# Antibody Fv design against an Oscillospiraceae HPr protein

An exposed methionine stands out from a helix of the target, an HPr family phosphocarrier protein from unclassified Oscillospiraceae. Polar and charged side chains lie close by, and a second helix adds a greasy leucine and isoleucine. The binder is an antibody Fv, numbered sequentially along each chain rather than by an antibody convention. Every structure and outcome here is a computer prediction, with no laboratory measurement behind it.

Target: MEMKIRLATVQDAAMFVTKMENIAGDADLKLGSRTVDAKSLIGVLQLGVGQETVLDIHSDQEGERMKDVLKAYIV

Starting binder: VH: QVQLQETGGGLVQPGGSMKISCVTSGFTDELTLISWVRQSPGKGLEWVAEIGSPAIGRTTYYAPSVKGRFTVSRDDSQNMVYLQMNNLRAEDTGIYYCAQSNLRRPAFDYWGQGTTVTVSS VL: DIVLTQTPLTLPVSPGQRATISCRASQSLLYAGDNFLNWYQQKPGQPPKLLVHAASNLASGVPARFSGSGSGTDFTLTIHPVEPEDFATYYCQQTVGYPYTFGGGTKLEIK

Here is the predicted structure of the unmutated complex.
């Protein structure tokens, strides 16, 4: 399941990763051709904050559950 | 052991400039944030600015009251964090602390002793 | 900006009694399942000292007579029993969003 998100600050990135660490299965954060593990804070920070990115949660069940949890970041 | 010490305070005229410094030691966590926090009788404790470690991308954030006038920076080879204060006003008078927090658990668990900045004619 | 309102401004107590200090936030401090509300103690001539982070977690070396509670917008610091060294000013702080803000302080005084 894919959704567009924006992490405005480094604090938002840290809190996002905290939420992502609690899901079952894999998730990726993508910016153009760059892909990082959405559960890796250093990876997410290297991708950069303030930009629209694509979150890919590999489990559709987890993706649907996380829509409400991630609502503040969805664009 | 984490230790922080501020230097460089003093008397400055309104409209003037001053640079204060924070010597840091004992840090091992790549998610460390250093903030400047000031205290005055009229305004109490006020967060002023923050700078992240190199691993965080050295990102900076400023309180609205100082944005555009103050610049926080760091020299990691000297374990120094700086606050450049321009166009100073009487309301900038206070004790300036540097304080450490962590990006995952943002709370100021280490503080310096503070340096006094007095903006007066 | 998130405004933190502390009550009371001054709290006279006797050693051995319970002290209860309130902090109310203008917006929820709950984010990602955690409350981003910290408590500090400050004695004259000293920097603030962290007592509690994330509303209820005691900082290292803080005595168990200190406790934090609350969620969302209403938070409490409790000291029981109050000891002579606890007479100081107490500040709440939010770190849920920039700019970080502090409460106005509560002075704990000998009754």
């Amino acid at each position: 399941m894919e959704m567009k998100i924006r992490l405005a600050t480094v604090q938002d990135a840290a809190m996002f990763v905290t939420k992502m660490e609690n899901i079952a299965g894999d998730a990726d954060l993508k910016l153009g051709s760059r892909t990082v593990d959405a559960k890796s804070l250093i990876g997410v920070l290297q991708l950069g904050v303030g930009q629209e990115t694509v979150l890919d949660i590999h489990s559709d069940q987890e993706g649907e559950r996380m829509k409400d949890v991630l609502k503040a970041y969805i664009v | 052991q984490v230790q922080l010490q501020e230097t460089g305070g003093g008397l400055v005229q309104p409209g003037g400039s001053m640079k204060i410094s924070c010597v840091t030691s004992g840090f091992t966590d790549e998610l460390t944030l250093i903030s400047w926090v000031r205290q005055s009788p009229g305004k109490g404790l006020e967060w002023v600015a923050e700078i992240g470690s190199p691993a965080i991308g050295r990102t900076t954030y400023y309180a609205p009251s100082v944005k555009g006038r103050f610049t926080v920076s760091r020299d990691d080879s000297q374990n120094m964090v700086y606050l450049q204060m321009n166009n100073l006003r009487a309301e900038d008078t206070g004790i300036y602390y540097c304080a450490q927090s962590n990006l995952r658990r943002p709370a100021f668990d280490y503080w310096g002793q503070g340096t006094t900045v007095t903006v007066s004619s | 900006d998130i405004v933190l309102t502390q009550t009371p401004l001054t709290l006279p107590v006797s050693p051995g009694q319970r002290a209860t200090i309130s902090c109310r936030a203008s917006q929820s401090l709950l984010y990602a399942g955690d409350n981003f509300l910290n408590w500090y103690q400050q004695k004259p001539g000293q920097p603030p000292k962290l007592l509690v982070h994330a509303a209820s977690n005691l900082a290292s070396g803080v005595p168990a007579r200190f406790s934090g509670s609350g969620s969302g917008t209403d938070f409490t610091l409790t000291i029981h029993p109050v000891e002579p060294e606890d007479f100081a000013t107490y500040y709440c702080q939010q770190t849920v969003g920039y700019p970080y803000t502090f409460g106005g302080g509560t002075k704990l005084e000998i009754k």

In the starting model, light-chain Tyr31 and Phe36 rest on that methionine, Met15, while CDR-L3 hydrogen-bonds to the target's Gln11. Heavy-chain residues cover the target's Val10, Ala14 and Leu41, and heavy-chain Arg104 forms a salt bridge with its Glu21. Each variant is built on and compared with the baseline, the best design up to that point.

## Around the target's Met15, Ala14 and Leu41

Given light-chain Phe36→Met/Gly97→Ser, the binder is predicted to bind about as well as before. Phe36 lies against the target's Met15, and Gly97 grazes Gln11. Neither new side chain keeps a steady contact, so these contacts appear dispensable in this pose. The starting design remains the baseline.

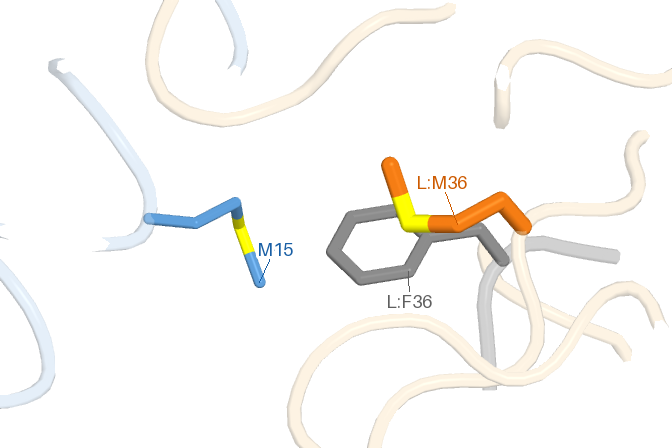
Light-chain Phe36→Met beside the target's Met15, with the old side chain gray, the new one orange and target residues blue. Throughout, dashed lines are the polar contacts of just the one model drawn; the text goes by what most predictions agree on, which may be fewer bonds.

Predicted affinity after heavy-chain Leu31→Phe/Arg58→Tyr is improved. In CDR-H1, Leu31 reaches only the target's Leu41, whereas Phe31 also covers Ala14, plausibly because a broad ring spans more of this nonpolar patch. Position 58 in CDR-H2 has no lasting contact either way.

The pose also shifts. Heavy-chain Glu30 meets the target's Leu41, Ala55 meets Ile42, and the Leu103 backbone hydrogen-bonds to Gln11, while heavy-chain Thr59 and Tyr61 give up contacts around the target's Thr9 and Val10. Both replacements enter the baseline.

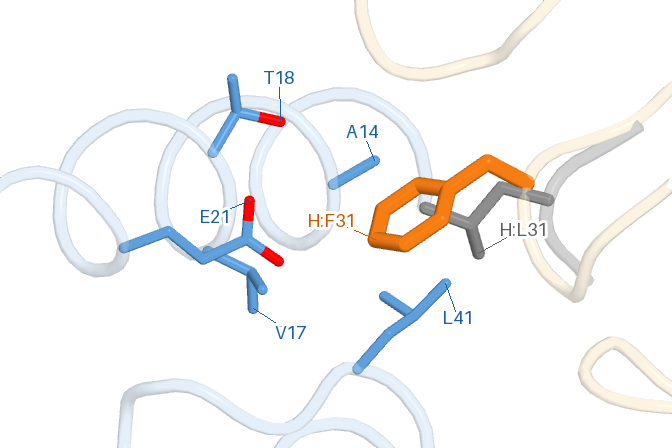
Heavy-chain Leu31→Phe near the target's Ala14, Val17, Thr18, Glu21 and Leu41, with the old binder laid onto the new pose.

Heavy-chain Leu103→Phe with light-chain Asp34→Asn is predicted to be highly detrimental to binding. Leu103, in CDR-H3, sits against the target's Gln11 and Ala14. Asp34, in CDR-L1, touches Met15 and pairs with Lys19. The variant has no reliable docked arrangement and is discarded. A ring may crowd the helix, and neutral asparagine cannot keep the salt bridge, so either could be responsible.

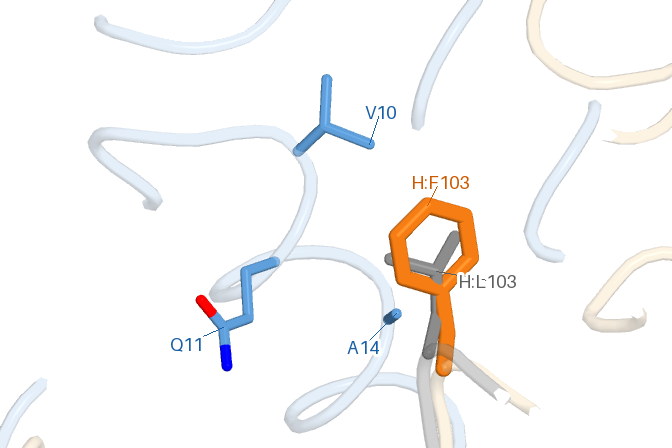
Heavy-chain Leu103→Phe beside the target's Val10, Gln11 and Ala14.

Against the baseline, heavy-chain Phe31→Leu with light-chain Phe36→Leu gives weaker predicted binding. Leu36 still touches the target's Met15, but Leu31 keeps only Leu41 and loses Ala14. The pose shifts, undoing the contacts recently gained by heavy-chain Glu30, Ala55 and Leu103, although light-chain Tyr31 regains Met15. This reversal suggests that the ring at heavy-chain 31 supports the newer pose, and both phenylalanines stay.

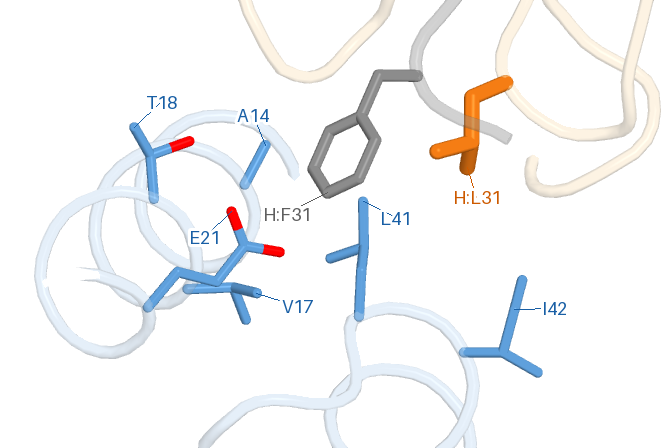
Heavy-chain Phe31→Leu near the target's Ala14, Val17, Leu41 and Ile42.

The heavy-chain Phe31→Met/Leu103→Ala variant is a drop, with far worse predicted binding. Both original residues touch the target's Ala14, with Phe31 extending to Leu41 and Leu103 to Gln11. A flexible methionine and a short alanine probably leave this shared surface poorly filled, and the complex cannot be modelled with confidence.

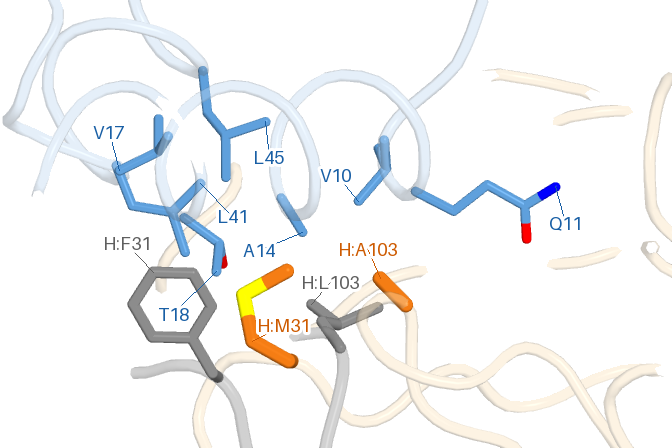
Heavy-chain Phe31→Met/Leu103→Ala near the target's Val10, Gln11, Ala14, Val17 and Leu41.

## CDR-H2 and the edge of CDR-L1

With heavy-chain Ser53→Asn and light-chain Gly33→Tyr on the binder, predicted binding goes up. Position 53 makes no steady contact before or after. Gly33 has no side chain to offer, while Tyr33 reaches the target's Lys71 and Ala72 on a helix near the C-terminus. An aromatic ring suits alanine's methyl group and lysine's hydrocarbon stem, though the gain belongs to the pair. Both are carried forward.

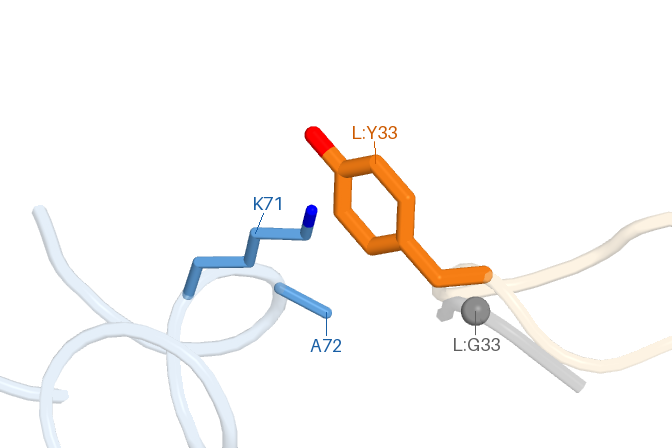
Light-chain Gly33→Tyr beside the target's Lys71 and Ala72.

If the binder receives heavy-chain Ala55→Val and light-chain Tyr33→Gly, it will likely bind no differently. Glycine gives up the target's Lys71 and Ala72. Val55 settles against Ile42, where alanine only brushes Ile42 and Leu45, and heavy-chain Glu30 loses its own Ile42 contact. Either the changes offset each other or Tyr33 matters less than its contacts imply. The baseline is unchanged.

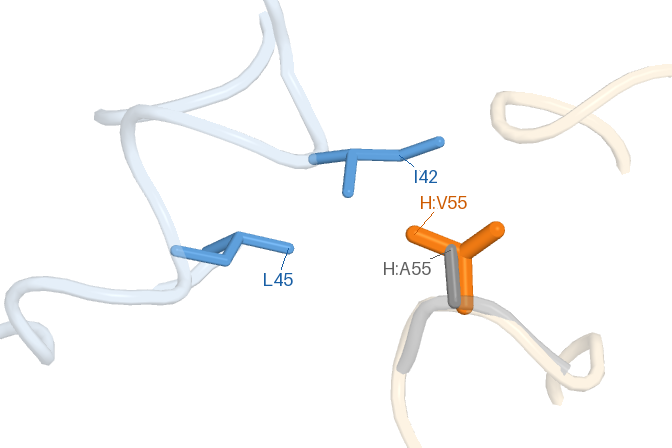
Heavy-chain Ala55→Val beside the target's Ile42 and Leu45.

## CDR-H1 and its partners across the site

Modelled affinity after heavy-chain Phe31→Leu/Leu103→Gly is sharply reduced. In this baseline, Phe31 spans the target's Ala14, Val17 and Leu41, and Leu103 lies on Gln11 and Ala14. No dependable pose emerges, and the pair is rejected. Earlier designs with Leu31 do dock, which casts suspicion on glycine: it removes the side chain and may loosen the backbone that bonds to Gln11.

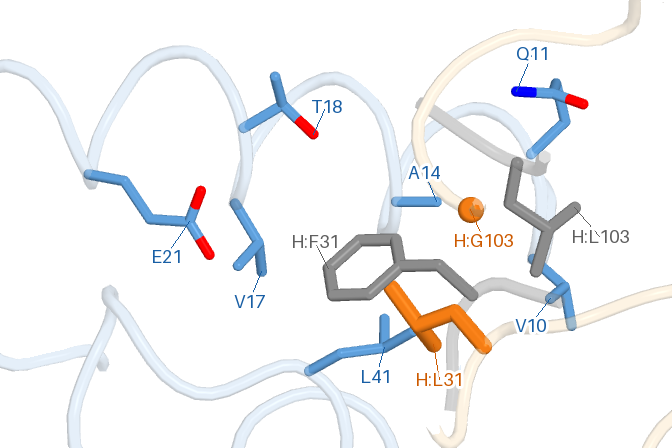
Heavy-chain Phe31→Leu/Leu103→Gly, laid onto the baseline pose, near the target's Val10, Gln11, Ala14, Val17 and Leu41.

Applied together, heavy-chain Phe31→Val and light-chain Tyr31→Ala are predicted to harm binding severely. Valine is probably too short to stretch from the target's Ala14 to Leu41. Alanine has neither the ring nor the hydroxyl with which Tyr31 engages the target's Asp12. With both sides of the interface trimmed, the placement becomes uncertain, and neither replacement is kept.

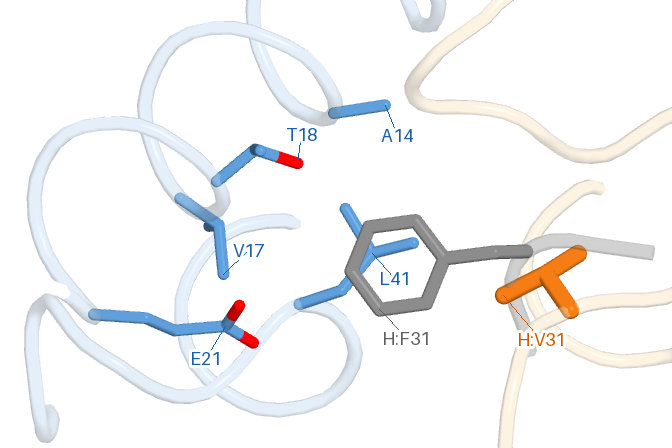
Heavy-chain Phe31→Val, laid onto the baseline pose, near the target's Ala14, Val17 and Leu41.

Heavy-chain Phe31→Met/Leu103→Phe is predicted to be much weaker than the baseline. The residues facing the target's Ala14 remain hydrophobic, but the ring moves from CDR-H1 to CDR-H3. The variant yields no trustworthy pose and is set aside. Shape therefore seems to matter here as well as nonpolar character.

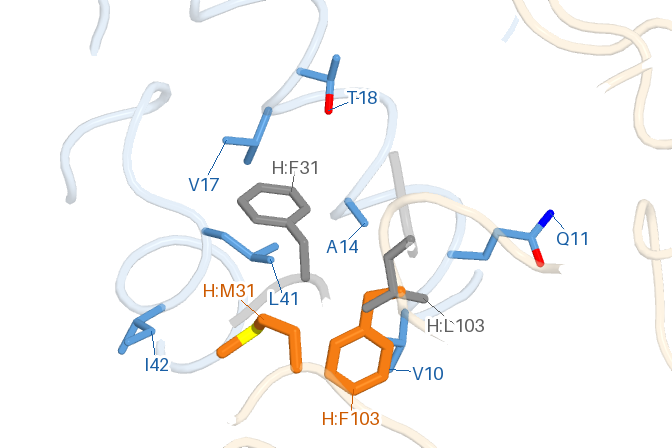
Heavy-chain Phe31→Met/Leu103→Phe near the target's Val10, Gln11, Ala14, Val17 and Leu41.

The variant combining heavy-chain Glu30→Asn with light-chain Tyr31→Met is dropped, as it is expected to bind far worse. Glu30 leans on the target's Leu41 and Ile42, presumably through a carbon chain that asparagine shortens. Methionine cannot reproduce tyrosine's hydrogen bond to Asp12. Without a credible pose, the two effects cannot be separated.

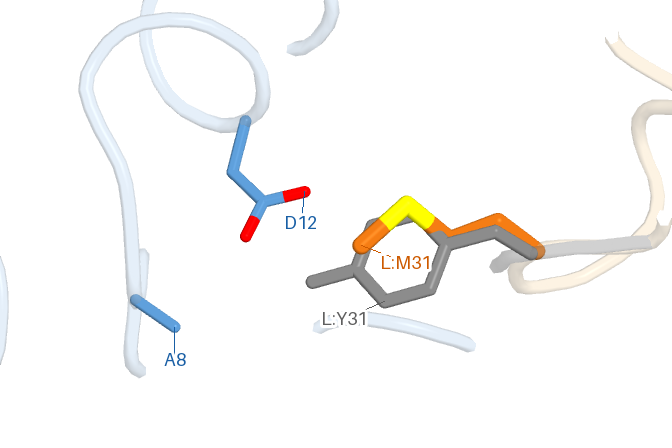
Light-chain Tyr31→Met, laid onto the baseline pose, beside the target's Ala8 and Asp12.

## CDR-H3 and the target's Glu21

Heavy-chain Phe31→Lys/Arg104→Thr sends predicted binding steeply down. Lysine brings a charge to the nonpolar patch of the target's Ala14, Val17 and Leu41. Threonine is short and neutral, where Arg104 hydrogen-bonds to Thr18 and pairs with Glu21. Either mismatch could explain the lack of a convincing pose, and the baseline stands.

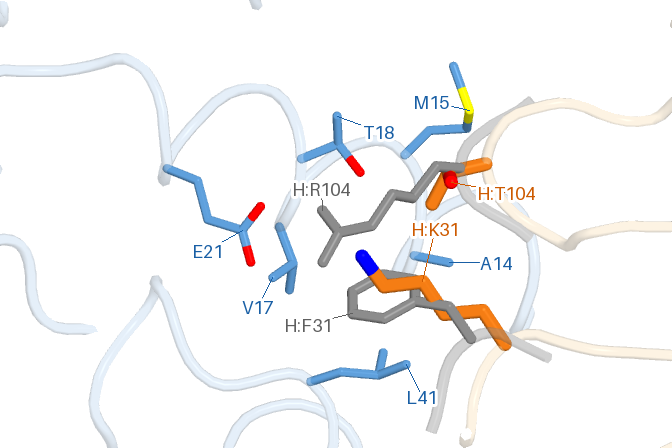
Heavy-chain Phe31→Lys/Arg104→Thr near the target's Ala14, Val17, Thr18, Glu21 and Leu41.

Given heavy-chain Ala55→Val/Arg104→Lys, the binder is expected to bind better. Lys104 keeps the salt bridge to the target's Glu21 and still lies on Thr18, losing the hydrogen bond there but reaching Leu41. Its slim stem may suit this border between polar and greasy surfaces. Val55 merely skims Leu45.

Nearby, heavy-chain Phe31 and Leu103 leave the target's Ala14 and pick up Ile42 and Val10 respectively, while heavy-chain Glu30 loses Leu41. Lysine is the likelier contributor, but it is not tested alone. Both replacements join the baseline.

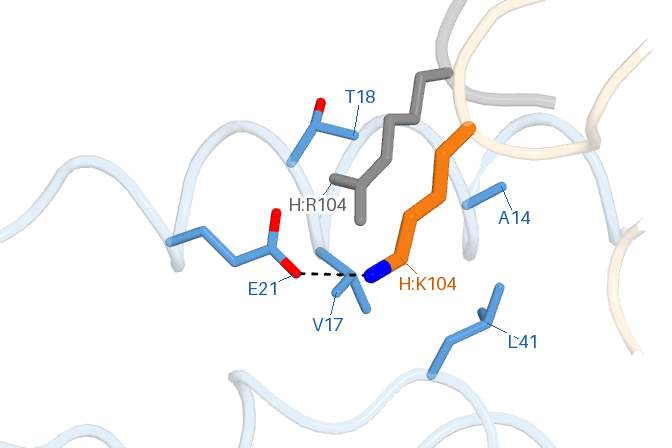
Heavy-chain Arg104→Lys near the target's Thr18, Glu21 and Leu41.

Predicted affinity after heavy-chain Lys104→Tyr with light-chain Tyr31→Arg is greatly reduced. Tyr104 spreads over the target's Ala14, Val17, Thr18 and Leu41 but forfeits the Glu21 salt bridge. Arg31 forms a salt bridge with Asp12 in place of tyrosine's hydrogen bond and packing. At the target's Gln11, light-chain Phe36 and Thr95 gain contacts while heavy-chain Leu103 loses its backbone bond. The added contacts apparently cannot repay these losses, and the variant is discarded.

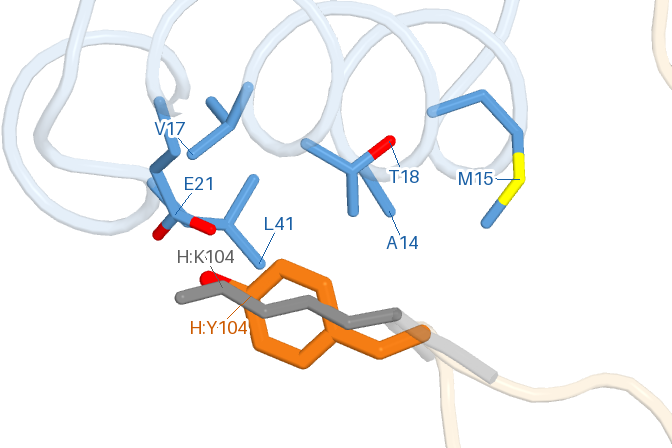
Heavy-chain Lys104→Tyr near the target's Ala14, Val17, Thr18, Glu21 and Leu41.

## In and around the light-chain loops

Light-chain Leu37→Phe/Val96→Phe is predicted to benefit binding. Neither position, in CDR-L1 and CDR-L3 respectively, holds a steady target contact before or after. However, light-chain Tyr31 moves from the target's Asp12 to Ala72, and light-chain Phe36 adds Gln11. The bulkier residues may act indirectly by reshaping the loops. Both are retained.

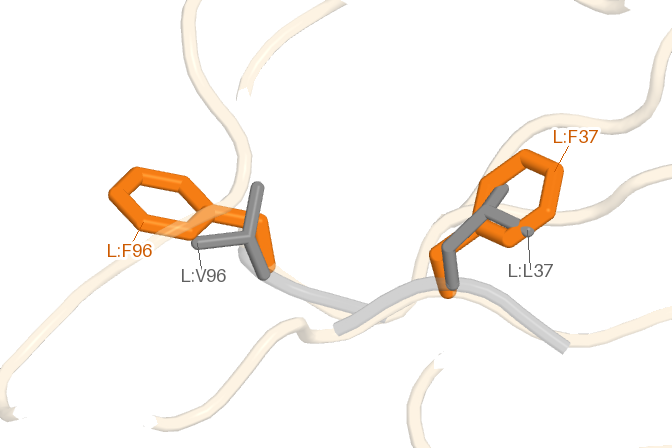
Light-chain Leu37→Phe/Val96→Phe, with no target residue close enough to draw.

Relative to the baseline, light-chain Tyr33→Leu/Phe36→Lys gives far weaker computed binding, so it is rejected. Tyr33 now rests on the target's Asp68 and Val69, and Phe36 on Gln11 and Met15. The variant has no well-defined pose. Earlier designs dock with glycine at 33 and with methionine or leucine at 36, so a charge against Met15 is the more likely problem.

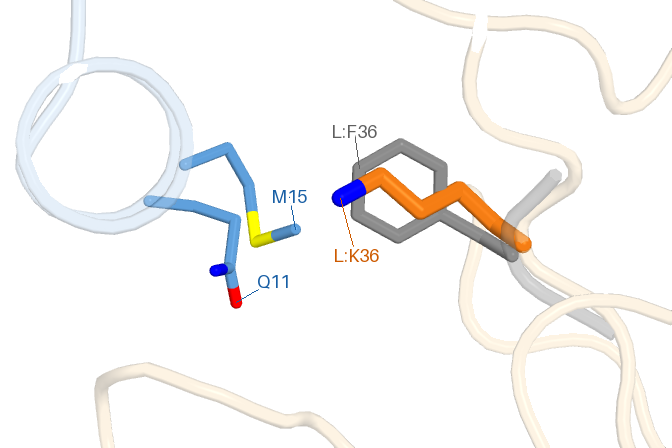
Light-chain Phe36→Lys, laid onto the baseline pose, beside the target's Gln11 and Met15.

The variant with heavy-chain Lys104→Pro and light-chain Tyr31→Gly is predicted to bind far worse and is dropped. Proline cannot pair with the target's Glu21 and may bend CDR-H3 away from Thr18 and Leu41. Glycine removes the ring lying on Ala72. The docking is too uncertain to show which loss dominates.

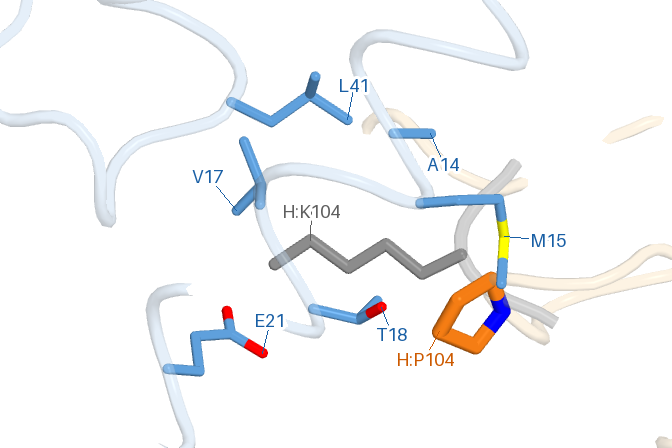
Heavy-chain Lys104→Pro, laid onto the baseline pose, near the target's Thr18, Glu21 and Leu41.

With light-chain Leu30→Glu/Tyr98→Lys on the binder, predicted binding rises. These positions, in CDR-L1 and CDR-L3, make no consistent contact with the target in either form, so the contacts do not explain the gain. Both replacements are kept.

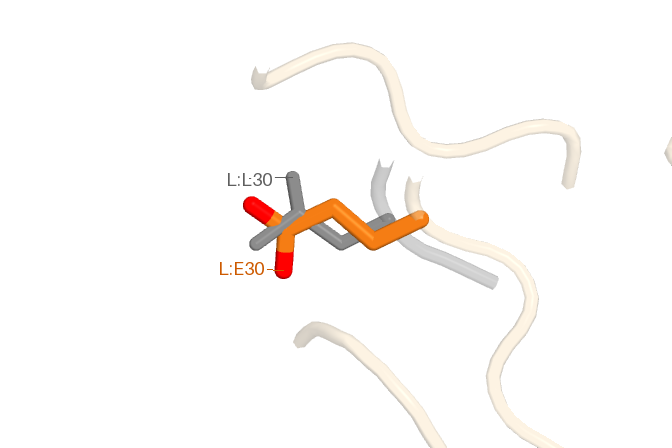
Light-chain Leu30→Glu, with no target residue near enough to draw.

## The resulting interface

That variant is the best overall, with a confidently modelled interface and far better predicted binding than the start. It carries heavy-chain Leu31→Phe/Ser53→Asn/Ala55→Val/Arg58→Tyr/Arg104→Lys and light-chain Leu30→Glu/Gly33→Tyr/Leu37→Phe/Val96→Phe/Tyr98→Lys.

Final binder: VH: QVQLQETGGGLVQPGGSMKISCVTSGFTDEFTLISWVRQSPGKGLEWVAEIGNPVIGYTTYYAPSVKGRFTVSRDDSQNMVYLQMNNLRAEDTGIYYCAQSNLKRPAFDYWGQGTTVTVSS VL: DIVLTQTPLTLPVSPGQRATISCRASQSLEYAYDNFFNWYQQKPGQPPKLLVHAASNLASGVPARFSGSGSGTDFTLTIHPVEPEDFATYYCQQTFGKPYTFGGGTKLEIK

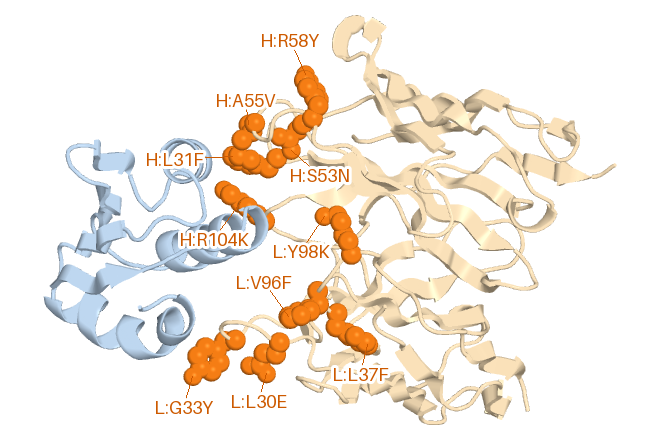
The whole final complex, with the target pale blue, the binder pale orange and side chains that differ from the start as orange spheres.

## What the target wants from a binder

Replacements come in pairs throughout, so single-position preferences are inferences. On the heavy-chain side, the predictions favor an aromatic residue at 31 over the target's Leu41 and Ile42, flanked by Glu30. They favor leucine at 103, covering Val10 and Leu41 while its backbone bonds to Gln11, with heavy-chain Ile56 also on Val10. Position 104 suits a long, positive side chain that reaches Glu21, with lysine in the best design.

On the light-chain side, the predictions favor a nonpolar residue at 36 against the target's Met15, and Asp34 opposite Lys19, which also bonds to the light-chain Ala32 backbone. Light-chain Tyr31 lies on the target's Ala72 and Tyr73 and hydrogen-bonds to the Ala72 backbone. Light-chain Tyr33 adds hydrogen bonds to the target's Asp68 and Lys71, though its benefit is less certain. Loop positions that do not touch the target are also worth varying.

The predictions disfavor variants that shrink or enlarge heavy-chain Leu103, remove the positive charge at heavy-chain 104, or take the ring from position 31 of either chain. They also argue against placing lysine on the target's nonpolar surfaces at Met15 and Leu41.